# Designing a minibinder for ribosomal protein uL24

The binder covers a patch of strands and loops on large ribosomal subunit protein uL24 from the Terrabacteria group, where exposed nonpolar side chains lie beside a positively charged stretch. All structures and binding effects here are computed, not measured.

Target sequence: MSSIGIKTGDTIEVVTGKDRGKRGKVLAADPATARVIVEGRNIAKRHTKPRPVPGSGGQQMAPGGVLDLEAPLRRSNVMLVCPSCDQATRIGKKVGDGRNVRVCKKCGSDIDK

Starting binder, 74 residues: GPDYERMSAEALLRRFDRVRARYEAAGRRDPALRSEADDLAAYVMHKDREALARYPALRRWIFEHGERVNYPGQ

Backbone model:
Amino acid sequence: MSSIGIKTGDTIEVVTGKDRGKRGKVLAADPATARVIVEGRNIAKRHTKPRPVPGSGGQQMAPGGVLDLEAPLRRSNVMLVCPSCDQATRIGKKVGDGRNVRVCKKCGSDIDK
Amino acid sequence: GPDYERMSAEALLRRFDRVRARYEAAGRRDPALRSEADDLAAYVMHKDREALARYPALRRWIFEHGERVNYPGQ
Repeated sequence: MSSIGIKTGDTIEVVTGKDRGKRGKVLAADPATARVIVEGRNIAKRHTKPRPVPGSGGQQMAPGGVLDLEAPLRRSNVMLVCPSCDQATRIGKKVGDGRNVRVCKKCGSDIDK
Repeated sequence: GPDYERMSAEALLRRFDRVRARYEAAGRRDPALRSEADDLAAYVMHKDREALARYPALRRWIFEHGERVNYPGQ
């Protein structure tokens, strides 16, 4: 399974764009597309369509709306925030008990506890 | 009713699953089904902030059909 090093629940810092320097919790990560969704970051408005109410023969329309939701960010636009040293960091790997453990490259602490 | 704003996250997710299945059965080319699935997915995320962690099909949809992947102009 390919890994981008970022998992749901991690804290990240955005490194480019309108949210540069801001942090948030990862709501979801997708290794296949190298993207993450981060709480409170990369907010975009989505305009939803009015739609006919099923069974009304087109006489009633459910109204559309506007939602503010996090759009995906590229993995390359974020860095992990180490929970031990609170620094935005690159991620190292070590093998423990036959498993890869993420390690902070700035302070050396294990990220996975 | 079909008023998405009044539906529970569970009811929205069930409808999302049905609409997504119809979209896939139609060869993934029906724009009306795509648009409805997109809207339903958005309303599920709006109502249940844990839904992306819990529901793989929703997560796959959002990542496959998300509209922003970068910050232009950087």

Initially, binder Asp39 pairs with target Arg46 and Arg51, while binder Phe63 rests among target Ala28, Ile37 and their neighbours. Each mutant is made from and compared with the current lead, the best design so far.

## Mutant 1

Problem: Would the binder bind better or worse with isoleucine in place of Ala32, glutamate in place of Asp38 and leucine in place of Phe63?

Solution: Far worse, by prediction. Glu38 keeps the salt bridge to target Arg46, and position 32 hardly participates. Leu63 loses target Ala28, Ala29, Val36 and Pro72, suggesting that leucine cannot cover the ring's broad footprint.

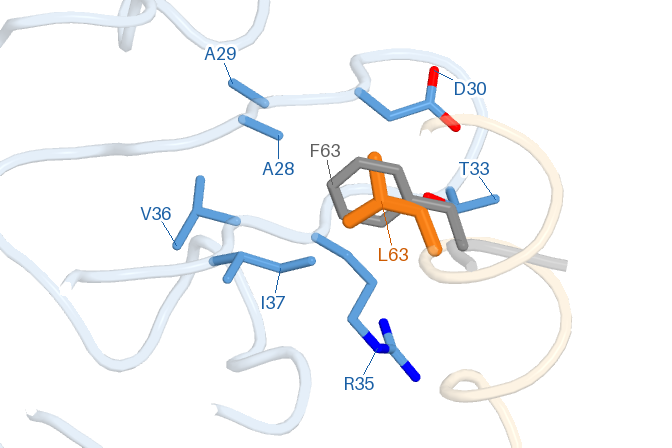
Leucine (orange) in place of Phe63 (gray), with target residues including Ala28, Arg35 and Ile37 (blue). Each close-up shows one of several predicted models, with close polar atoms joined by dashes; the text follows the consensus of the predictions, so the two can differ.

## Mutant 2

Problem: Is the mutant with alanine in place of Ser35 and phenylalanine in place of Leu52 a stronger binder?

Solution: No, it is predicted to be weaker. Phe52 touches target Ala28 and Ile37 as leucine did. Ala35, lacking a hydroxyl, gives up hydrogen bonds to target Lys49 and Arg51, a plausible cost.

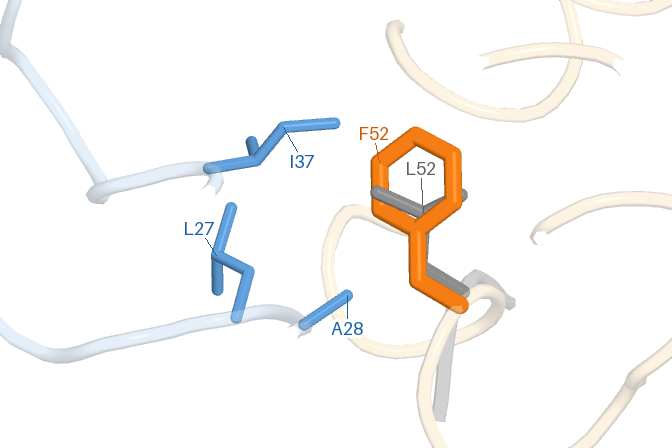
Phenylalanine in place of Leu52, beside target Leu27, Ala28 and Ile37.

## Mutant 3

Problem: In which direction do glutamate in place of Pro2, tyrosine in place of Phe63 and leucine in place of Tyr71 push binding?

Solution: Sharply downward, as modelled. Tyr63 hydrogen-bonds to the backbone of target Ala28 and Ala29 but loses Val36 and Pro72. Glu2 leaves target Pro54, while Leu71 finds target Leu73. The new contacts apparently fail to repay the lost packing.

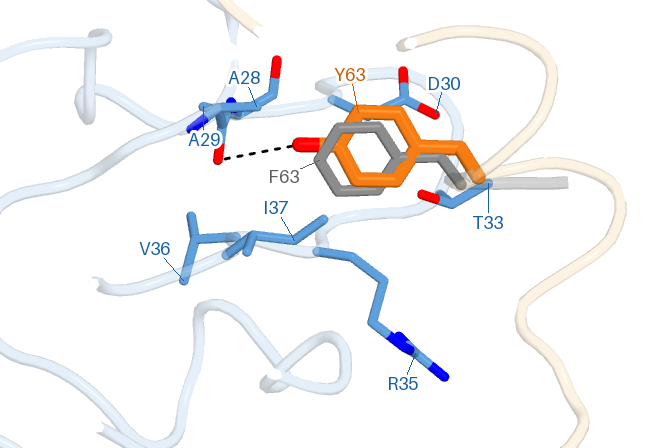
Tyrosine in place of Phe63, near target Ala28, Ala29 and Ile37.

## Mutant 4

Problem: Tag the mutant with aspartate in place of Leu52 and phenylalanine in place of Gly66: better, worse or tie.

Solution: Worse, in the prediction. Leu52 lay against target Ala28 and Ile37, whereas Asp52 only grazes Ala28, and its charge probably suits this nonpolar spot poorly. Phe66 makes only glancing contacts.

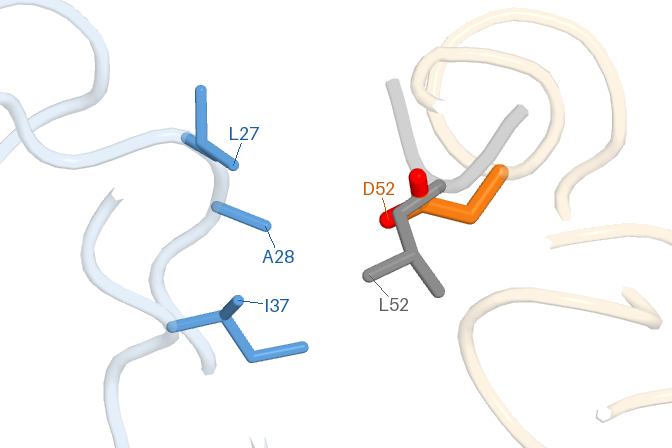
Aspartate in place of Leu52, beside target Leu27, Ala28 and Ile37.

## Mutant 5

Problem: Suppose tyrosine stood in place of Asp39 and asparagine in place of Tyr71. Would the binder be poorer?

Solution: Yes, it is expected to be poorer. Position 71 had little contact to lose, but neutral Tyr39 forfeits salt bridges to target Arg46 and Arg51, and the binder shifts. The acid likely serves as an anchor.

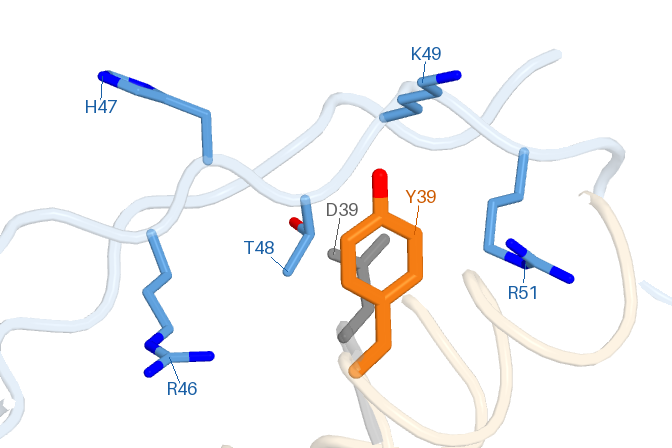
Tyrosine in place of Asp39, near target Arg46, Thr48 and Arg51.

## Mutant 6

Problem: Would binding be better or worse with arginine in place of Tyr43 and leucine in place of Met45?

Solution: Much worse, as computed. Arg43 still hydrogen-bonds to target Thr48 but loses packing there and on target Leu67. Leu45, like methionine, only brushes the target. Positive charge near the target's basic stretch may hurt, though neither substitution is tested alone.

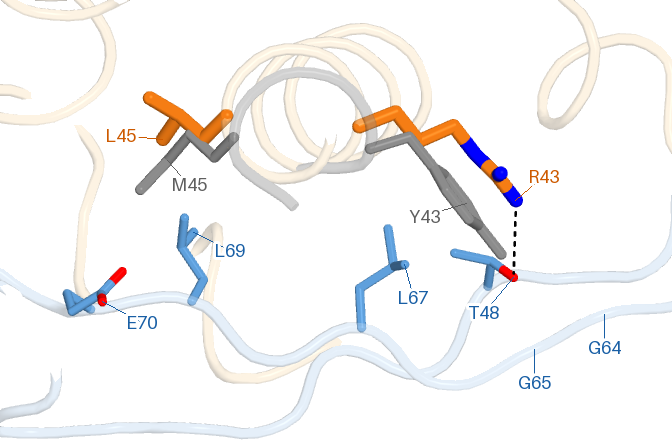
Arginine in place of Tyr43 and leucine in place of Met45, near target Thr48, Leu67 and Leu69.

## Mutant 7

Problem: Do glutamate in place of Asp3 and phenylalanine in place of Tyr71 make a stronger binder?

Solution: No, predicted binding is about the same, so the current lead stays. Position 3 remains peripheral. Phe71 gains packing on target Ala71 and Pro72, perhaps offset by binder Tyr43 losing its hydrogen bond to target Thr48.

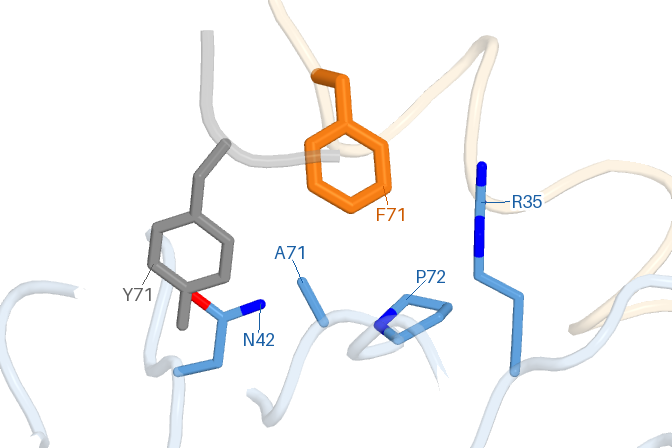
Phenylalanine in place of Tyr71, near target Ala71 and Pro72, with the old binder overlaid on the new pose.

## Mutant 8

Problem: Which way do serine in place of Tyr43 and asparagine in place of Gln74 push binding?

Solution: Nowhere much; modelled binding stays put, as does the current lead. Ser43 loses target Thr48 and nearly loses Leu67, while Asn74 adds only faint contacts. Losing the ring therefore seems insufficient to explain mutant 6.

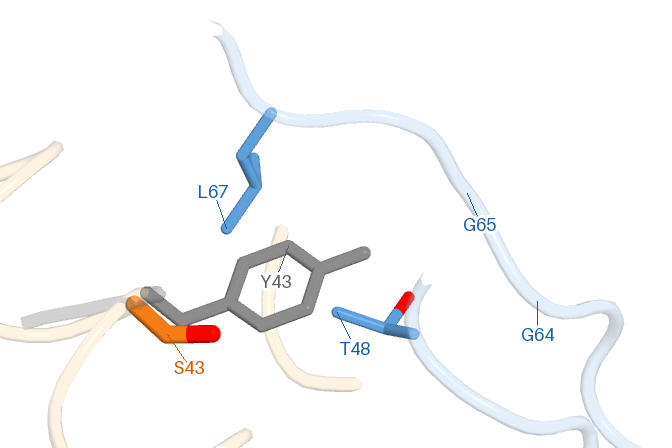
Serine in place of Tyr43, near target Thr48 and Leu67.

## Mutant 9

Problem: Tag leucine in place of both Phe63 and Tyr71: better, worse or tie.

Solution: Worse, by a large predicted margin. Position 71 stays marginal, and Leu63 again retains only target Asp30, Arg35 and Ile37. Three steep declines now share the removal of Phe63, implicating it, although other substitutions always accompany it.

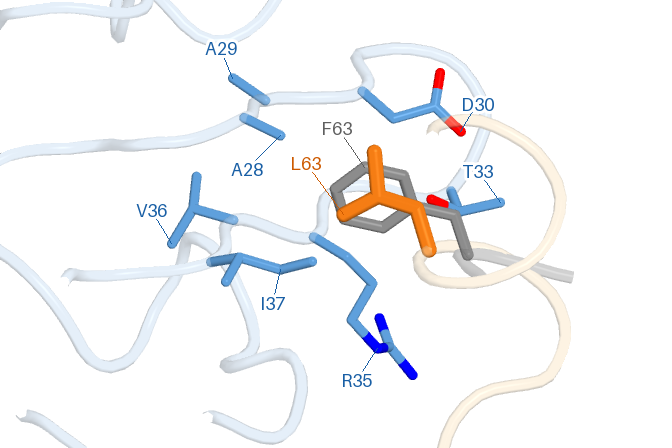
Leucine in place of Phe63, near target Asp30, Arg35 and Ile37.

## Mutant 10

Problem: Suppose the binder had arginine in place of Ala21 and tyrosine in place of His46. Would it be poorer?

Solution: No, it is predicted to be better and becomes the current lead. Histidine reached only target Leu67, while the larger Tyr46 ring also covers Leu69. That nonpolar contact is the likelier cause, since Arg21 has no lasting target contact.

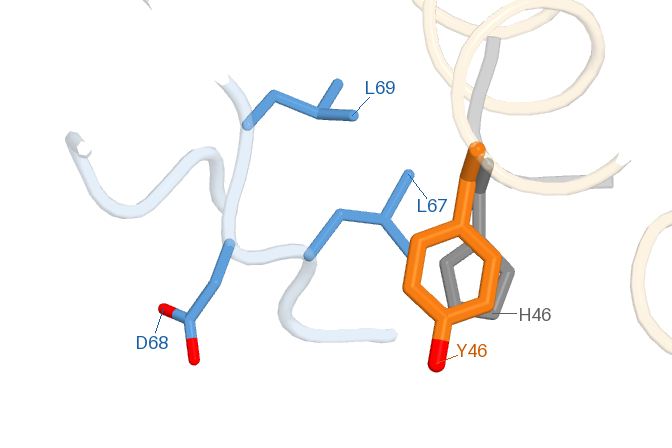
Tyrosine in place of His46, beside target Leu67, Asp68 and Leu69.

## Mutant 11

Problem: Would the binder bind better or worse with tyrosine in place of Glu36 and phenylalanine in place of Asn70?

Solution: Better, as modelled, and both carry forward. The binder shifts, and position 36 trades target Arg51 for Val53 and Pro54. Asn70 merely skimmed target Arg74, whereas Phe70 lies across target Leu69 through Pro72. Either ring may help by burying nonpolar surface.

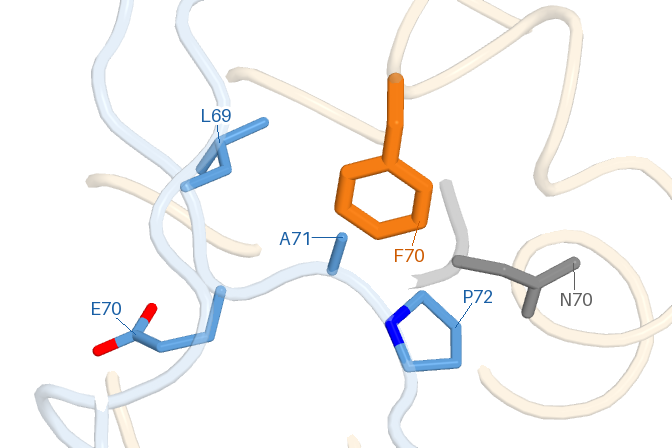
Phenylalanine in place of Asn70, near target Leu69 through Pro72, with the old binder overlaid on the new pose.

## Mutant 12

Problem: Is the binder stronger with glutamate in place of Tyr36, arginine in place of Glu50 and alanine in place of Gly66?

Solution: Yes, stronger by prediction, making this the current lead. Ala66's methyl group reaches target Pro72, which glycine missed, plausibly filling a gap. Position 50 stays off the target. Glu36 gives up target Val53 and Pro54, suggesting that Phe70 mattered more in mutant 11.

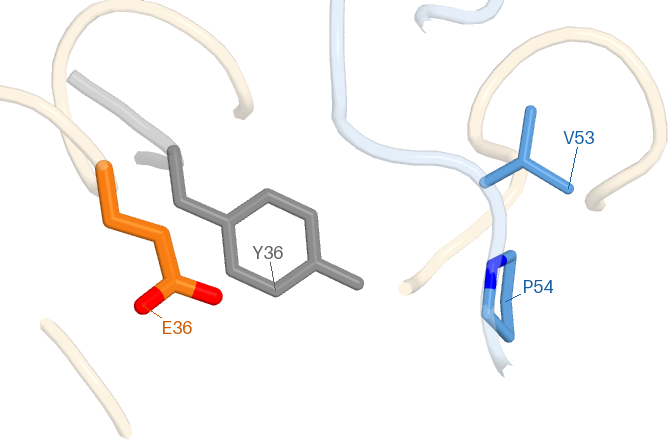
Glutamate in place of Tyr36, with target Val53 and Pro54.

## Mutant 13

Problem: In which direction do asparagine in place of Arg49 and glycine in place of Ala66 push binding?

Solution: Downward, as computed. Shorter, neutral Asn49 gains a hydrogen bond to target Glu39 but loses the salt bridge to target Glu70 and the hydrogen bond to target Asp68's backbone. Gly66 releases target Pro72. Either substitution could be responsible.

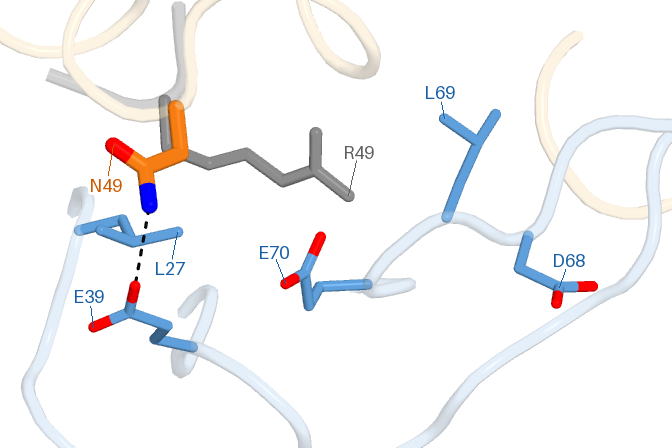
Asparagine in place of Arg49, near target Glu39, Asp68 and Glu70.

## Mutant 14

Problem: Tag histidine in place of Tyr46 with alanine in place of Val69: better, worse or tie.

Solution: Worse, according to the prediction. Ala69 preserves the backbone hydrogen bond to target Arg46, but binder His46 loses target Leu69. This mirrors mutant 10 and supports a role for the larger ring.

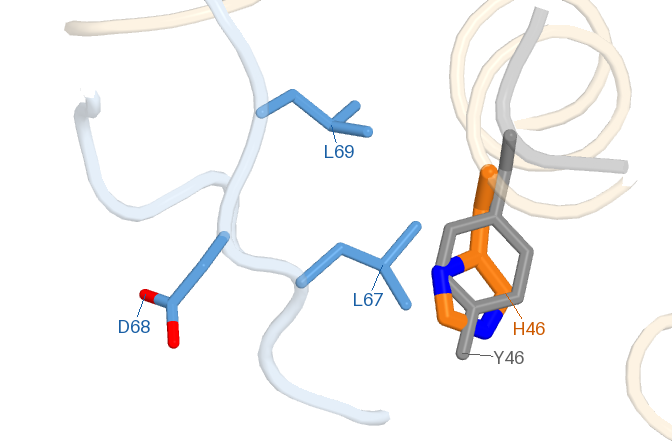
Histidine in place of Tyr46, beside target Leu67, Asp68 and Leu69.

## Mutant 15

Problem: Suppose glutamate stood in place of Asp39 and lysine in place of Arg68. Would the binder be poorer?

Solution: No, it is expected to be about as good, and the current lead stands. Both charges are conserved. Glu39 still pairs with target Arg46 and Arg51, and Lys68 keeps the backbone hydrogen bond to target Arg46.

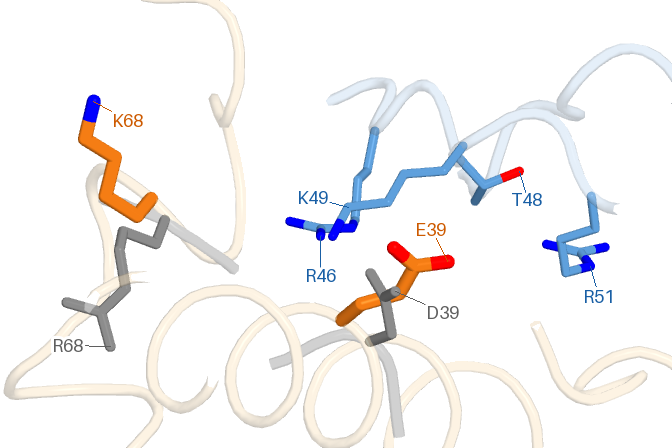
Glutamate in place of Asp39 and lysine in place of Arg68, with target Arg46, Lys49 and Arg51.

## Mutant 16

Problem: Would binding be better or worse with aspartate in place of Arg50 and histidine in place of Arg68?

Solution: Neither; it is predicted to be similar, and the current lead remains. Position 50 still has no stable target contact, and position 68 bonds to target Arg46 through its backbone, so these side chains probably matter little.

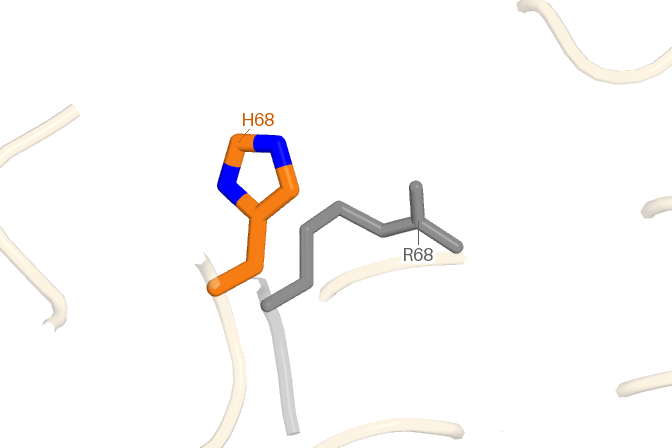
Histidine in place of Arg68, with no target residue near enough to draw.

## What this target wants

The best design is mutant 12, predicted to bind far better than the start, with a confidently modelled interface. Its new residues are Arg21, Tyr46, Arg50, Ala66 and Phe70.

Final sequence: GPDYERMSAEALLRRFDRVRRRYEAAGRRDPALRSEADDLAAYVMYKDRRALARYPALRRWIFEHAERVFYPGQ

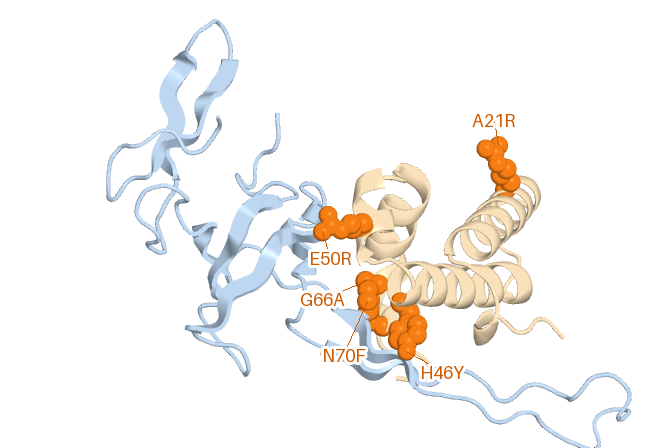
The final complex, with the target pale blue, the binder pale orange and side chains differing from the start as orange spheres.

The predictions favor broad nonpolar coverage: binder Phe63 and Leu52 on target Ala28 and Ile37, binder Tyr46 across target Leu67 and Leu69, and binder Phe70 and the small Ala66 against target Pro72. They also favor complementary charges, with an acid at binder position 39 facing target Arg46 and Arg51, and binder Arg49 facing target Glu70. Binder positions 50 and 68 appear tolerant.

In the binder, the predictions argue against replacing Phe63, even with leucine or tyrosine, neutralizing position 39 or 49, and placing aspartate at 52 or arginine at 43. Because the substitutions come in groups, each preference remains an inference.